Designing a nanobody against a Clostridium carrier-like protein

A proline on a strand marks this binding site, its nonpolar ring flanked by isoleucines and a valine, with a helix nearby. The target is a putative Se/S carrier protein-like domain-containing protein from Clostridium, possibly just one domain of it. Every structure and binding outcome here comes from computation rather than experiment.

Target sequence: MISVQYYIVTFINTHEAIKAESEAKKVDMKFNVIPTPTQISKSCGISLKVDEENMPKIYELIEADKIVYKNIYYKNENNEIEVIK

Starting nanobody: QVQLVESGGGLVQTGDSLRLSCAASGRTSSIHEMGWFRQAPGKERELVAAINWRTGSTYYADFAKGRFTISRDNAKNMLYLRMSSLKPEDTAVYYCAAIELEKYGDYYKLNVYWGQGTQVTVSS

Structure prediction before any mutation:
């Protein structure tokens, strides 16, 4: 079942996206790899889709310097995308 | 099932230019992004440049900006890296990489394909 509301984690480059996907798998968190939405310009074309309950795991990985992100977006139930960080 | 073959490496002198090529074959229709990475002895593999296959947008590592140019020929499934003003610190094995986003039910699976690499050696 795919949530209508979710977070999108974007990256500066492909290397950081690949590393982030690998680290997320290591901690067995739920996430999906998605093409970066076209509304989000000038980022690596690969992003992570993460539901709200798994976002704390993303923040833990960031704090531990295991992943490096560019921005975090939130897609609400009205299909609107807003910058969180 | 994407196969990548790099070519164009070699021994050059400081200040020279060199163009690397990467031929992609196999199931290339779902390639989302391609890029060049390099690995010097005793160092981790690092990004050099990448290009989004859908949009043509590019990005470069800081050391490559102004000296290296990534480009593509979608019709031939070719990726290029033109390197100019080469320095001894650019000595490394250069790898082509392709990122495929394979649709798998309601999500995408990320597949990364690597070539075997081409050696670039820049003498002082």
């Amino acid at each position: 079942m795919i949530s209508v509301q979710y977070y999108i984690v974007t990256f500066i480059n492909t290397h950081e996206a690949i590393k982030a996907e690998s680290e997320a798998k290591k901690v067995d968190m739920k996430f999906n790899v998605i093409p970066t939405p076209t509304q989000i310009s000038k980022s690596c074309g690969i992003s992570l889709k993460v539901d709200e309950e798994n976002m704390p795991k993303i923040y833990e990985l960031i704090e531990a310097d295991k992943i490096v992100y560019k921005n975090i977006y939130y897609k609400n139930e009205n299909n609107e995308i807003e910058v969180i960080k | 099932q994407v196969q990548l073959v790099e070519s164009g490496g070699g021994l050059v002198q400081t200040g020279d230019s060199l163009r690397l090529s990467c031929a992609a074959s196999g199931r290339t229709s779902s390639i989302h992004e391609m890029g060049w990475f390099r690995q010097a002895p005793g160092k981790e593999r690092e990004l050099v440049a990448a290009i989004n296959w859908r949009t043509g947008s590019t990005y470069y590592a800081d050391f490559a900006k102004g000296r290296f140019t990534i480009s593509r020929d979608n019709a031939k499934n070719m990726l290029y890296l033109r390197m100019s003003s080469l320095k001894p610190e650019d000595t490394a094995v250069y790898y082509c990489a392709a990122i495929e986003l394979e649709k798998y039910g309601d999500y995408y699976k990320l597949n990364v394909y690597w070539g075997q690499g081409t050696q670039v050696t820049v003498s002082s």

Numbering runs sequentially along each chain, not by an antibody scheme, and all substitutions are in the binder. At the start, the binder's CDR3 covers the target's strand residues Asn32, Val33, Pro35 and Ile46 and reaches helical Thr14 and Ile18. CDR1 meets target Thr14, Pro35, Gly45 and Ile46, while CDR2 and the framework lie near target Asn13 and His15.

1. Are D106I, Y107H and Y108D together expected to increase affinity for the target? No, a decrease is expected. In CDR3 of the starting design, Asp106 grazes target Ile2, Tyr107 rests against target Asn32, and Tyr108 covers target Pro35. The variant has no reliable modelled pose, so its contacts cannot be read. Aspartate seems a poor partner for a proline ring, but no single substitution can be blamed.

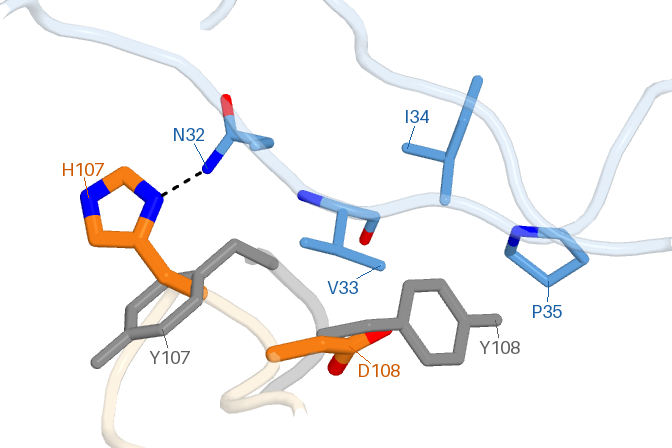
Y108D and Y107H near target Asn32, Val33, Ile34 and Pro35, with old side chains gray, new ones orange and target residues blue. Only one of the repeated predictions is pictured each time, with dashes for its possible hydrogen bonds; the text goes by what most predictions agree on, which may be fewer bonds.

2. Is A50S bad news for predicted binding? No, good news: predicted binding rises. This CDR2 position only brushes target Thr14, whether it holds alanine or serine. A small hydroxyl is a reasonable neighbor for threonine, but the contacts do not explain the gain. Ser50 joins the running best.

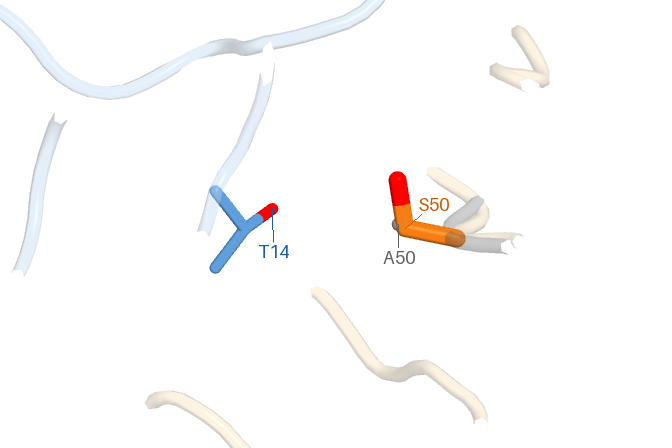
A50S beside target Thr14.

3. If the binder carried L110F, would its modelled binding get stronger? Yes, it would. Leu110 in CDR3 touches target Val33 and Ile46, and phenylalanine keeps these while reaching Ile18 and Glu21 on the target helix. The larger ring probably fills the space between strand and helix more fully. Elsewhere, binder Ser50 gains a hydrogen bond to target Thr14 and binder Leu101 meets target Val33, although binder His32 stops pressing against target Gly45. Phe110 is carried forward.

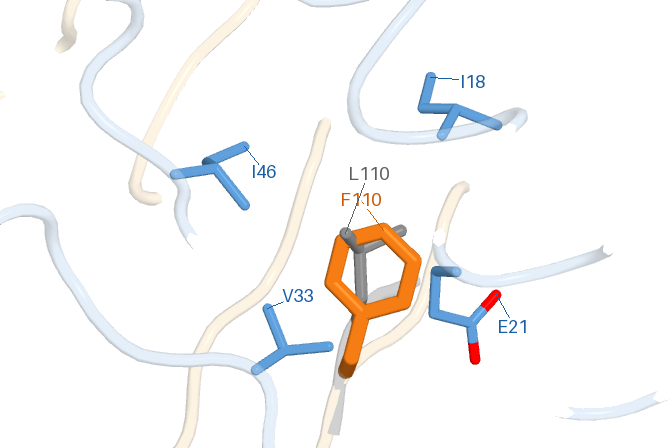
L110F among target Ile18, Glu21, Val33 and Ile46.

4. How do E33Q, S50L and Y107L look for binding? Very poor: predicted binding deteriorates sharply. In the running best, Glu33 in CDR1 and Ser50 both hydrogen-bond to target Thr14, and Tyr107 lies against target Asn32. No trustworthy pose emerges for the variant. Removing a charge and a hydroxyl beside Thr14 may be costly, though their effects cannot be separated from that of Y107L.

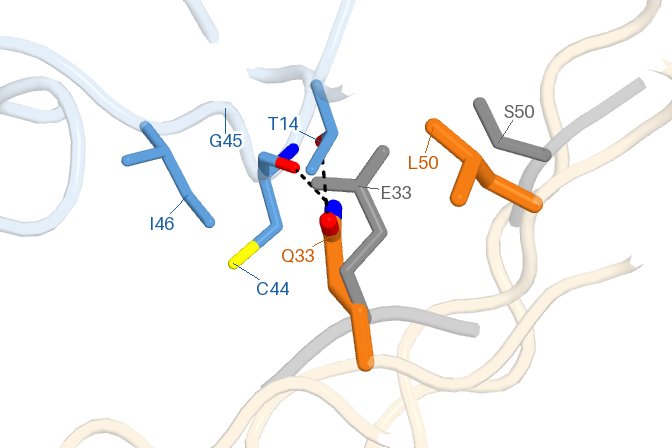
E33Q and S50L near target Thr14, Cys44, Gly45 and Ile46.

5. If H32F, Y104E and F110L were adopted, would they be worth keeping? No, predicted binding declines. In CDR1, Phe32 touches target Gly45 and Ile46 but lacks histidine's contact with Pro35 and its hydrogen bond to the Gly45 backbone. Leu110 gives up target Ile18 and Glu21, while CDR3 position 104 has no lasting contact either way. Binder Ser50 also loses its bond to target Thr14, and binder Tyr108 its contact with target Ile34. Several of these losses could contribute.

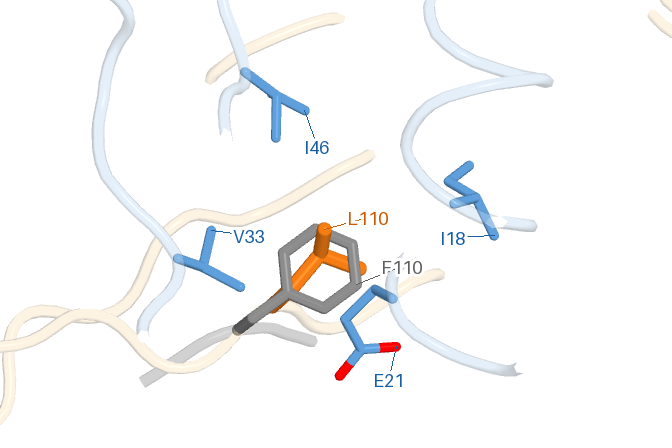
F110L among target Ile18, Glu21, Val33 and Ile46.

6. Is the Y107G variant predicted to bind more strongly than the running best? No, more weakly. Tyr107 leans on target Asn32, whereas glycine has no side chain and keeps no stable contact. The missing contact may account for the decline, as may the extra flexibility glycine gives CDR3.

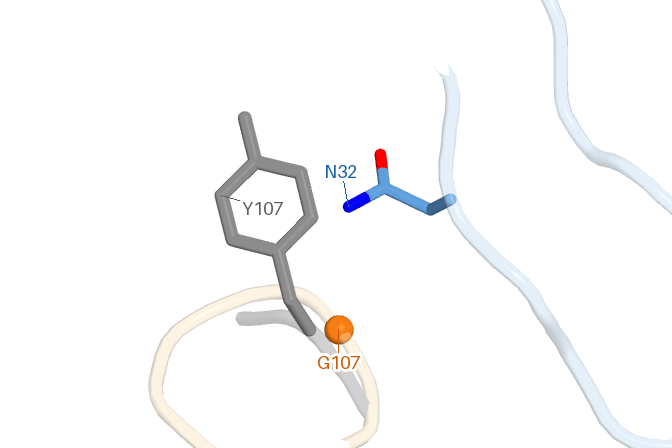
Y107G beside target Asn32.

7. Is H32F alone expected to increase affinity? No, a large decrease is expected. Phenylalanine lies against target Gly45 and Ile46, but it cannot form histidine's hydrogen bond to the Gly45 backbone, and here it misses Pro35. Other contacts go too: binder Ser50 with target Thr14, Leu101 with target Val33, and Tyr108 with target Ile34. In this setting, the substitution appears to loosen the wider interface.

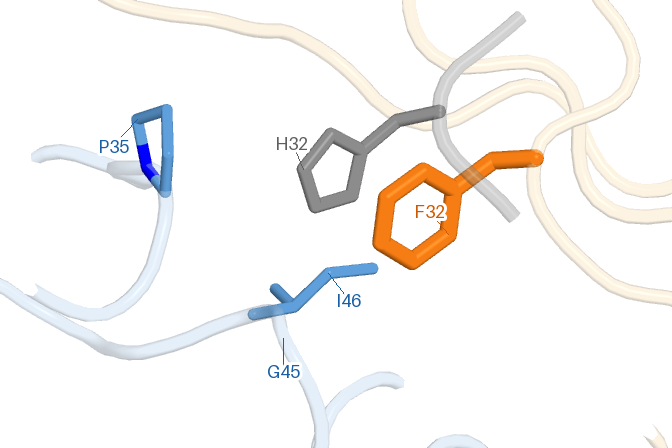
H32F near target Pro35, Gly45 and Ile46.

8. Does Y108L spell trouble for binding? Yes, predicted binding suffers badly. In the running best, Tyr108 covers target Ile34 and Pro35, and its backbone hydrogen-bonds to target Asn32. Leucine touches target Val33, Ile34 and Pro35 and forms a backbone-to-backbone bond with Val33 instead, but the pose shifts. Binder Glu33 gains packing against target Thr14, and Tyr107 against target Ile34, while binder His32 loses its hold on target Pro35, Gly45 and Ile46. New local contacts apparently do not repay the disturbance.

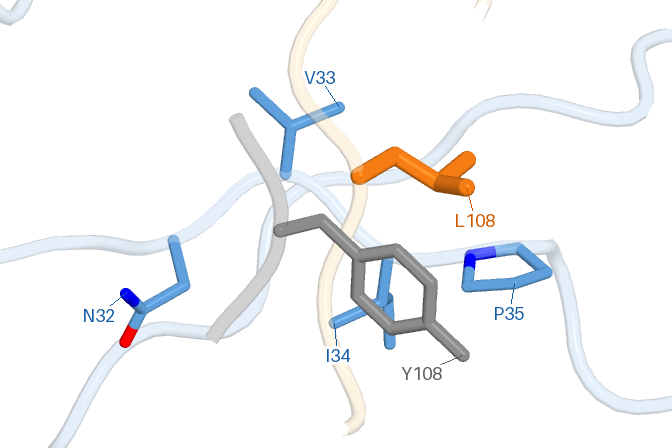
Y108L along target Asn32, Val33, Ile34 and Pro35.

9. If the binder carried K109T, would its binding get stronger? No, predicted binding would stay about the same. Neither lysine nor threonine at this CDR3 position keeps contact with the target, which probably explains why losing the charge matters little. The running best retains Lys109.

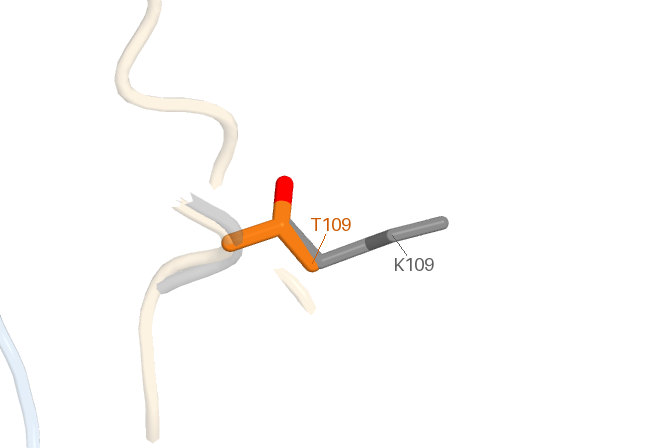
K109T, with no target residue close enough to be drawn.

10. How do S50F, N52D and Y59H look for binding? Poor: modelled binding deteriorates. All three lie in CDR2. Phe50 presses against target Thr14 in place of serine's hydrogen bond, and Asp52 loses asparagine's glancing contact with target Gly45. His59 still touches target Asn13, but lacks tyrosine's hydrogen bond to it and its contact with Ile12. This polar patch may prefer well-placed hydroxyls, although no substitution is isolated here.

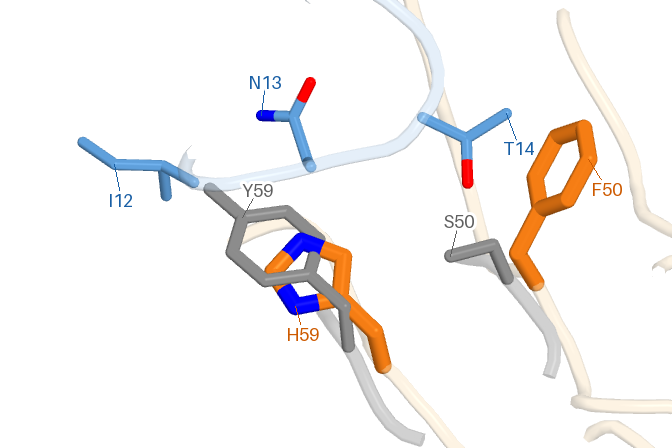
Y59H and S50F near target Ile12, Asn13 and Thr14.

11. Would E33Y, L101W and Y107L be worth keeping for binding purposes? No, predicted binding declines steeply. They replace the binder's Glu33, which bonds to target Thr14, Leu101 in CDR3, which fits against target Val33 and Pro35, and Tyr107, which meets target Asn32. The variant cannot be placed on the target with confidence. Crowding by the new aromatic rings is plausible, but no contacts are available to confirm it.

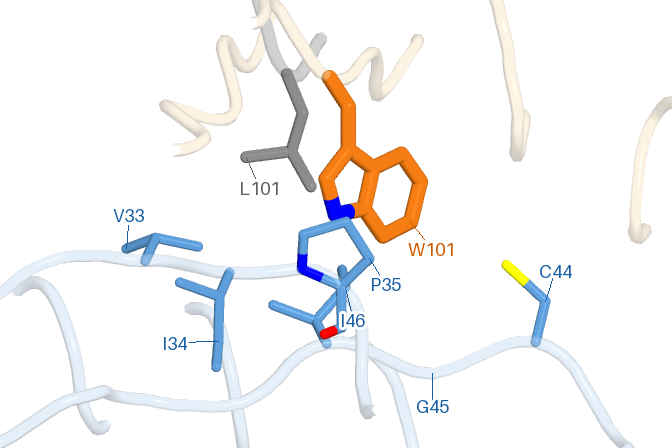
L101W near target Val33, Ile34, Pro35, Cys44, Gly45 and Ile46.

12. Is the S30D variant a stronger binder than the running best? No, the two are predicted to be about equivalent. This CDR1 position has no persistent target contact as serine or aspartate, so the added charge presumably finds nothing to attract or repel. Ser30 stays.

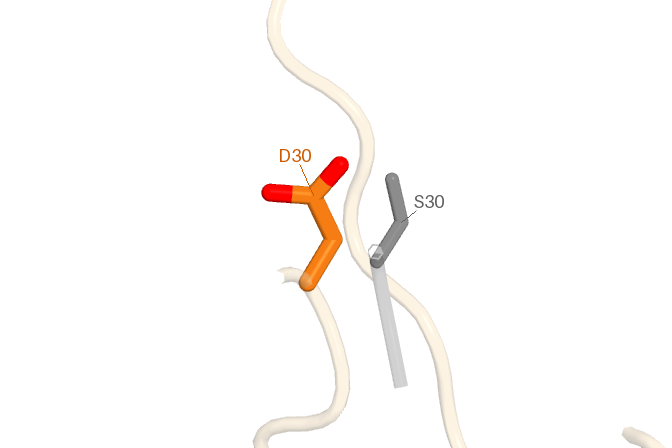
S30D, with no target residue near enough to be shown.

13. Is Y107N expected to increase affinity? No, essentially no change is expected. Binder Asn107 hydrogen-bonds to target Asn32, where tyrosine lay against it. Given the decline with glycine, this suggests that the position benefits from engaging Asn32 but does not need a ring to do so. The running best keeps Tyr107.

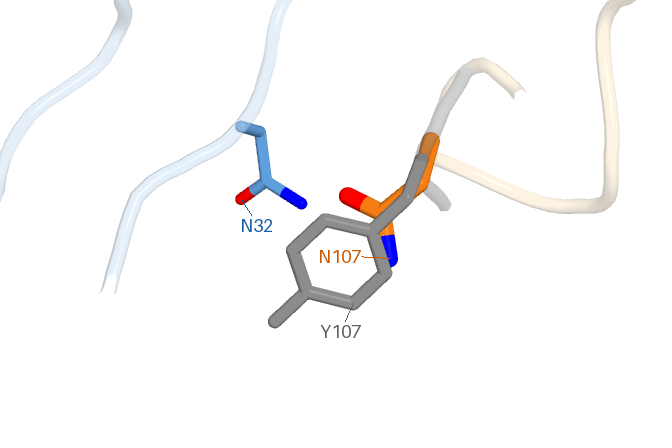
Y107N beside target Asn32.

14. Are Y59L, Y107A and Y108M bad news for binding? Yes, predicted binding suffers greatly. Leu59 loses tyrosine's hydrogen bond to target Asn13 and only skims Ile12, Asn13, Ser43 and Cys44. Ala107 scarcely reaches target Asn32, and Met108 keeps target Pro35 but neither Ile34 nor the bond to Asn32. Binder His32 also leaves target Pro35, and Ser50 loses its bond to target Thr14. The cost of removing these tyrosines cannot be divided among them.

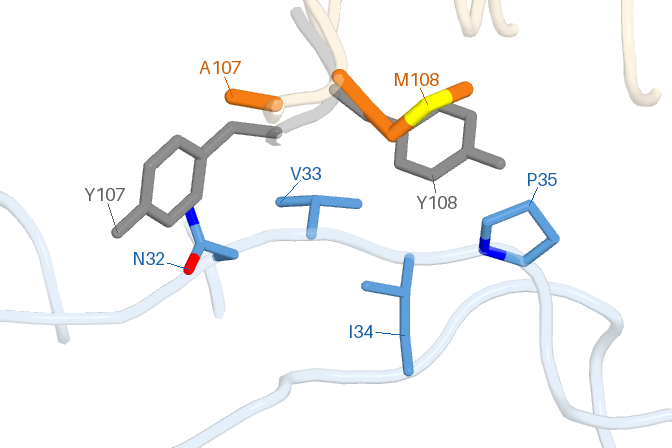
Y108M and Y107A along target Asn32, Val33, Ile34 and Pro35.

15. If the binder carried Y108Q, would its modelled binding get stronger? No, it would weaken greatly. Glutamine lies along target Val33, Ile34 and Pro35, but the backbone hydrogen bond to target Asn32 is gone. A flexible, polar side chain probably covers this nonpolar stretch less well than a flat ring.

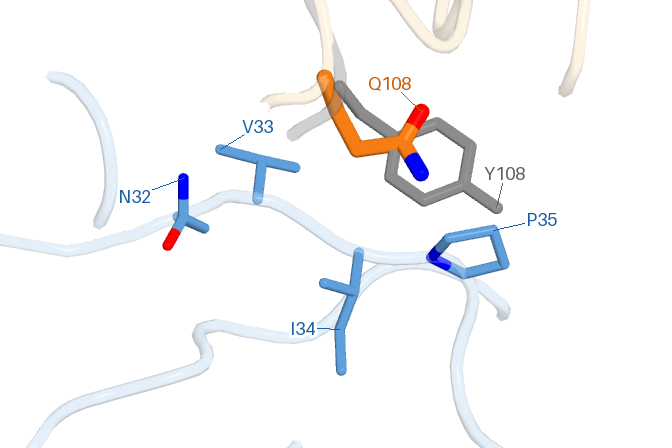
Y108Q along target Asn32, Val33, Ile34 and Pro35.

16. How does Y108E look for binding? Very poor: predicted binding falls sharply. Glutamate retains only target Pro35, losing Ile34 and the bond to Asn32. Charge may add a penalty, but uncharged leucine and glutamine also fare badly. The likelier common cause is loss of the tyrosine ring and the backbone position it supports.

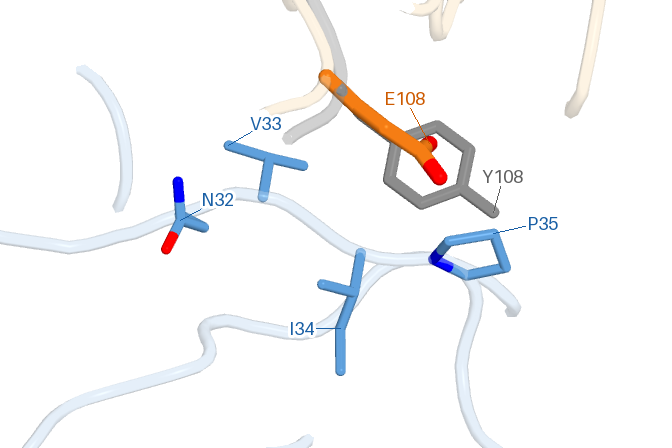
Y108E along target Asn32, Val33, Ile34 and Pro35.

17. If H32F, D106T and K109T were adopted, would they be worth keeping? Yes, predicted binding improves. Phe32 lacks histidine's hydrogen bond, but this time touches target Pro35 as well as Gly45 and Ile46. Thr106 settles against target Ile2, where aspartate had no stable contact, and Thr109, like lysine, makes no lasting contact. Binder Glu33 also gains packing against target Thr14. Alone, H32F is strongly unfavorable and K109T neutral, so D106T may be important, but it is never tested by itself. The gain belongs to the combination, and all three are carried forward.

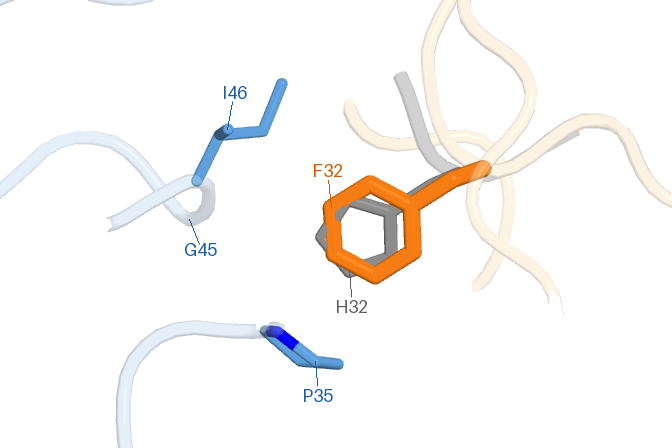
H32F against target Pro35, Gly45 and Ile46.

The best design overall carries H32F, A50S, D106T, K109T and L110F. It is predicted to bind far better than the starting nanobody, and its interface is modelled with confidence.

Final sequence: QVQLVESGGGLVQTGDSLRLSCAASGRTSSIFEMGWFRQAPGKERELVASINWRTGSTYYADFAKGRFTISRDNAKNMLYLRMSSLKPEDTAVYYCAAIELEKYGTYYTFNVYWGQGTQVTVSS

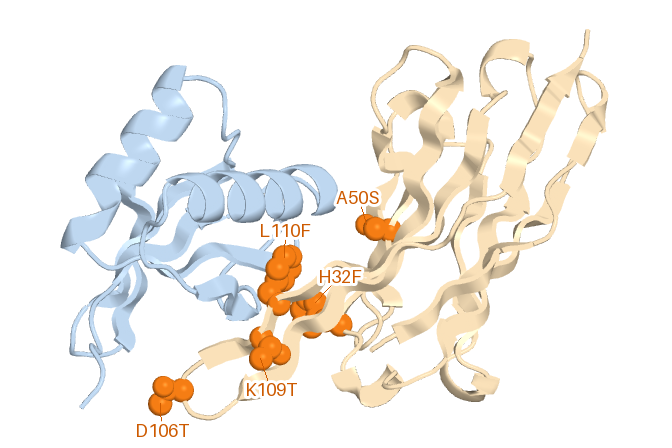
The whole final complex, with the target pale blue, the binder pale orange and side chains that differ from the start as orange spheres.

Along the target's strands, the predictions favor broad nonpolar cover. Binder Tyr108 belongs over target Ile34 and Pro35, with its backbone bonded to target Asn32, and phenylalanine outdoes leucine at binder position 110, spanning target Val33, Ile46 and helical Glu21. Binder position 107 can engage target Asn32 with either tyrosine or asparagine. Binder Ile99, Leu101 and Val112 supply aliphatic contacts around target Ile18, Val33, Pro35 and Ile46, while framework Phe37 and Leu47 meet target His15, though none is tested alone.

Around target Asn13 and Thr14, the favored designs keep hydrogen-bonding side chains at binder Tyr59 and Glu33. Serine is preferred to alanine at binder position 50, although its bond to Thr14 is not a steady feature of the final model. Binder position 32 depends on context: histidine is favored over phenylalanine as a lone choice, and phenylalanine succeeds only alongside Thr106 and Thr109.

The predictions argue against replacing Tyr108, putting glycine at position 107, or combining substitutions that strip the binder's polar contacts with target Asn13 and Thr14. Lone substitutions at binder positions 30 and 109, which keep no target contact, offer little predicted gain.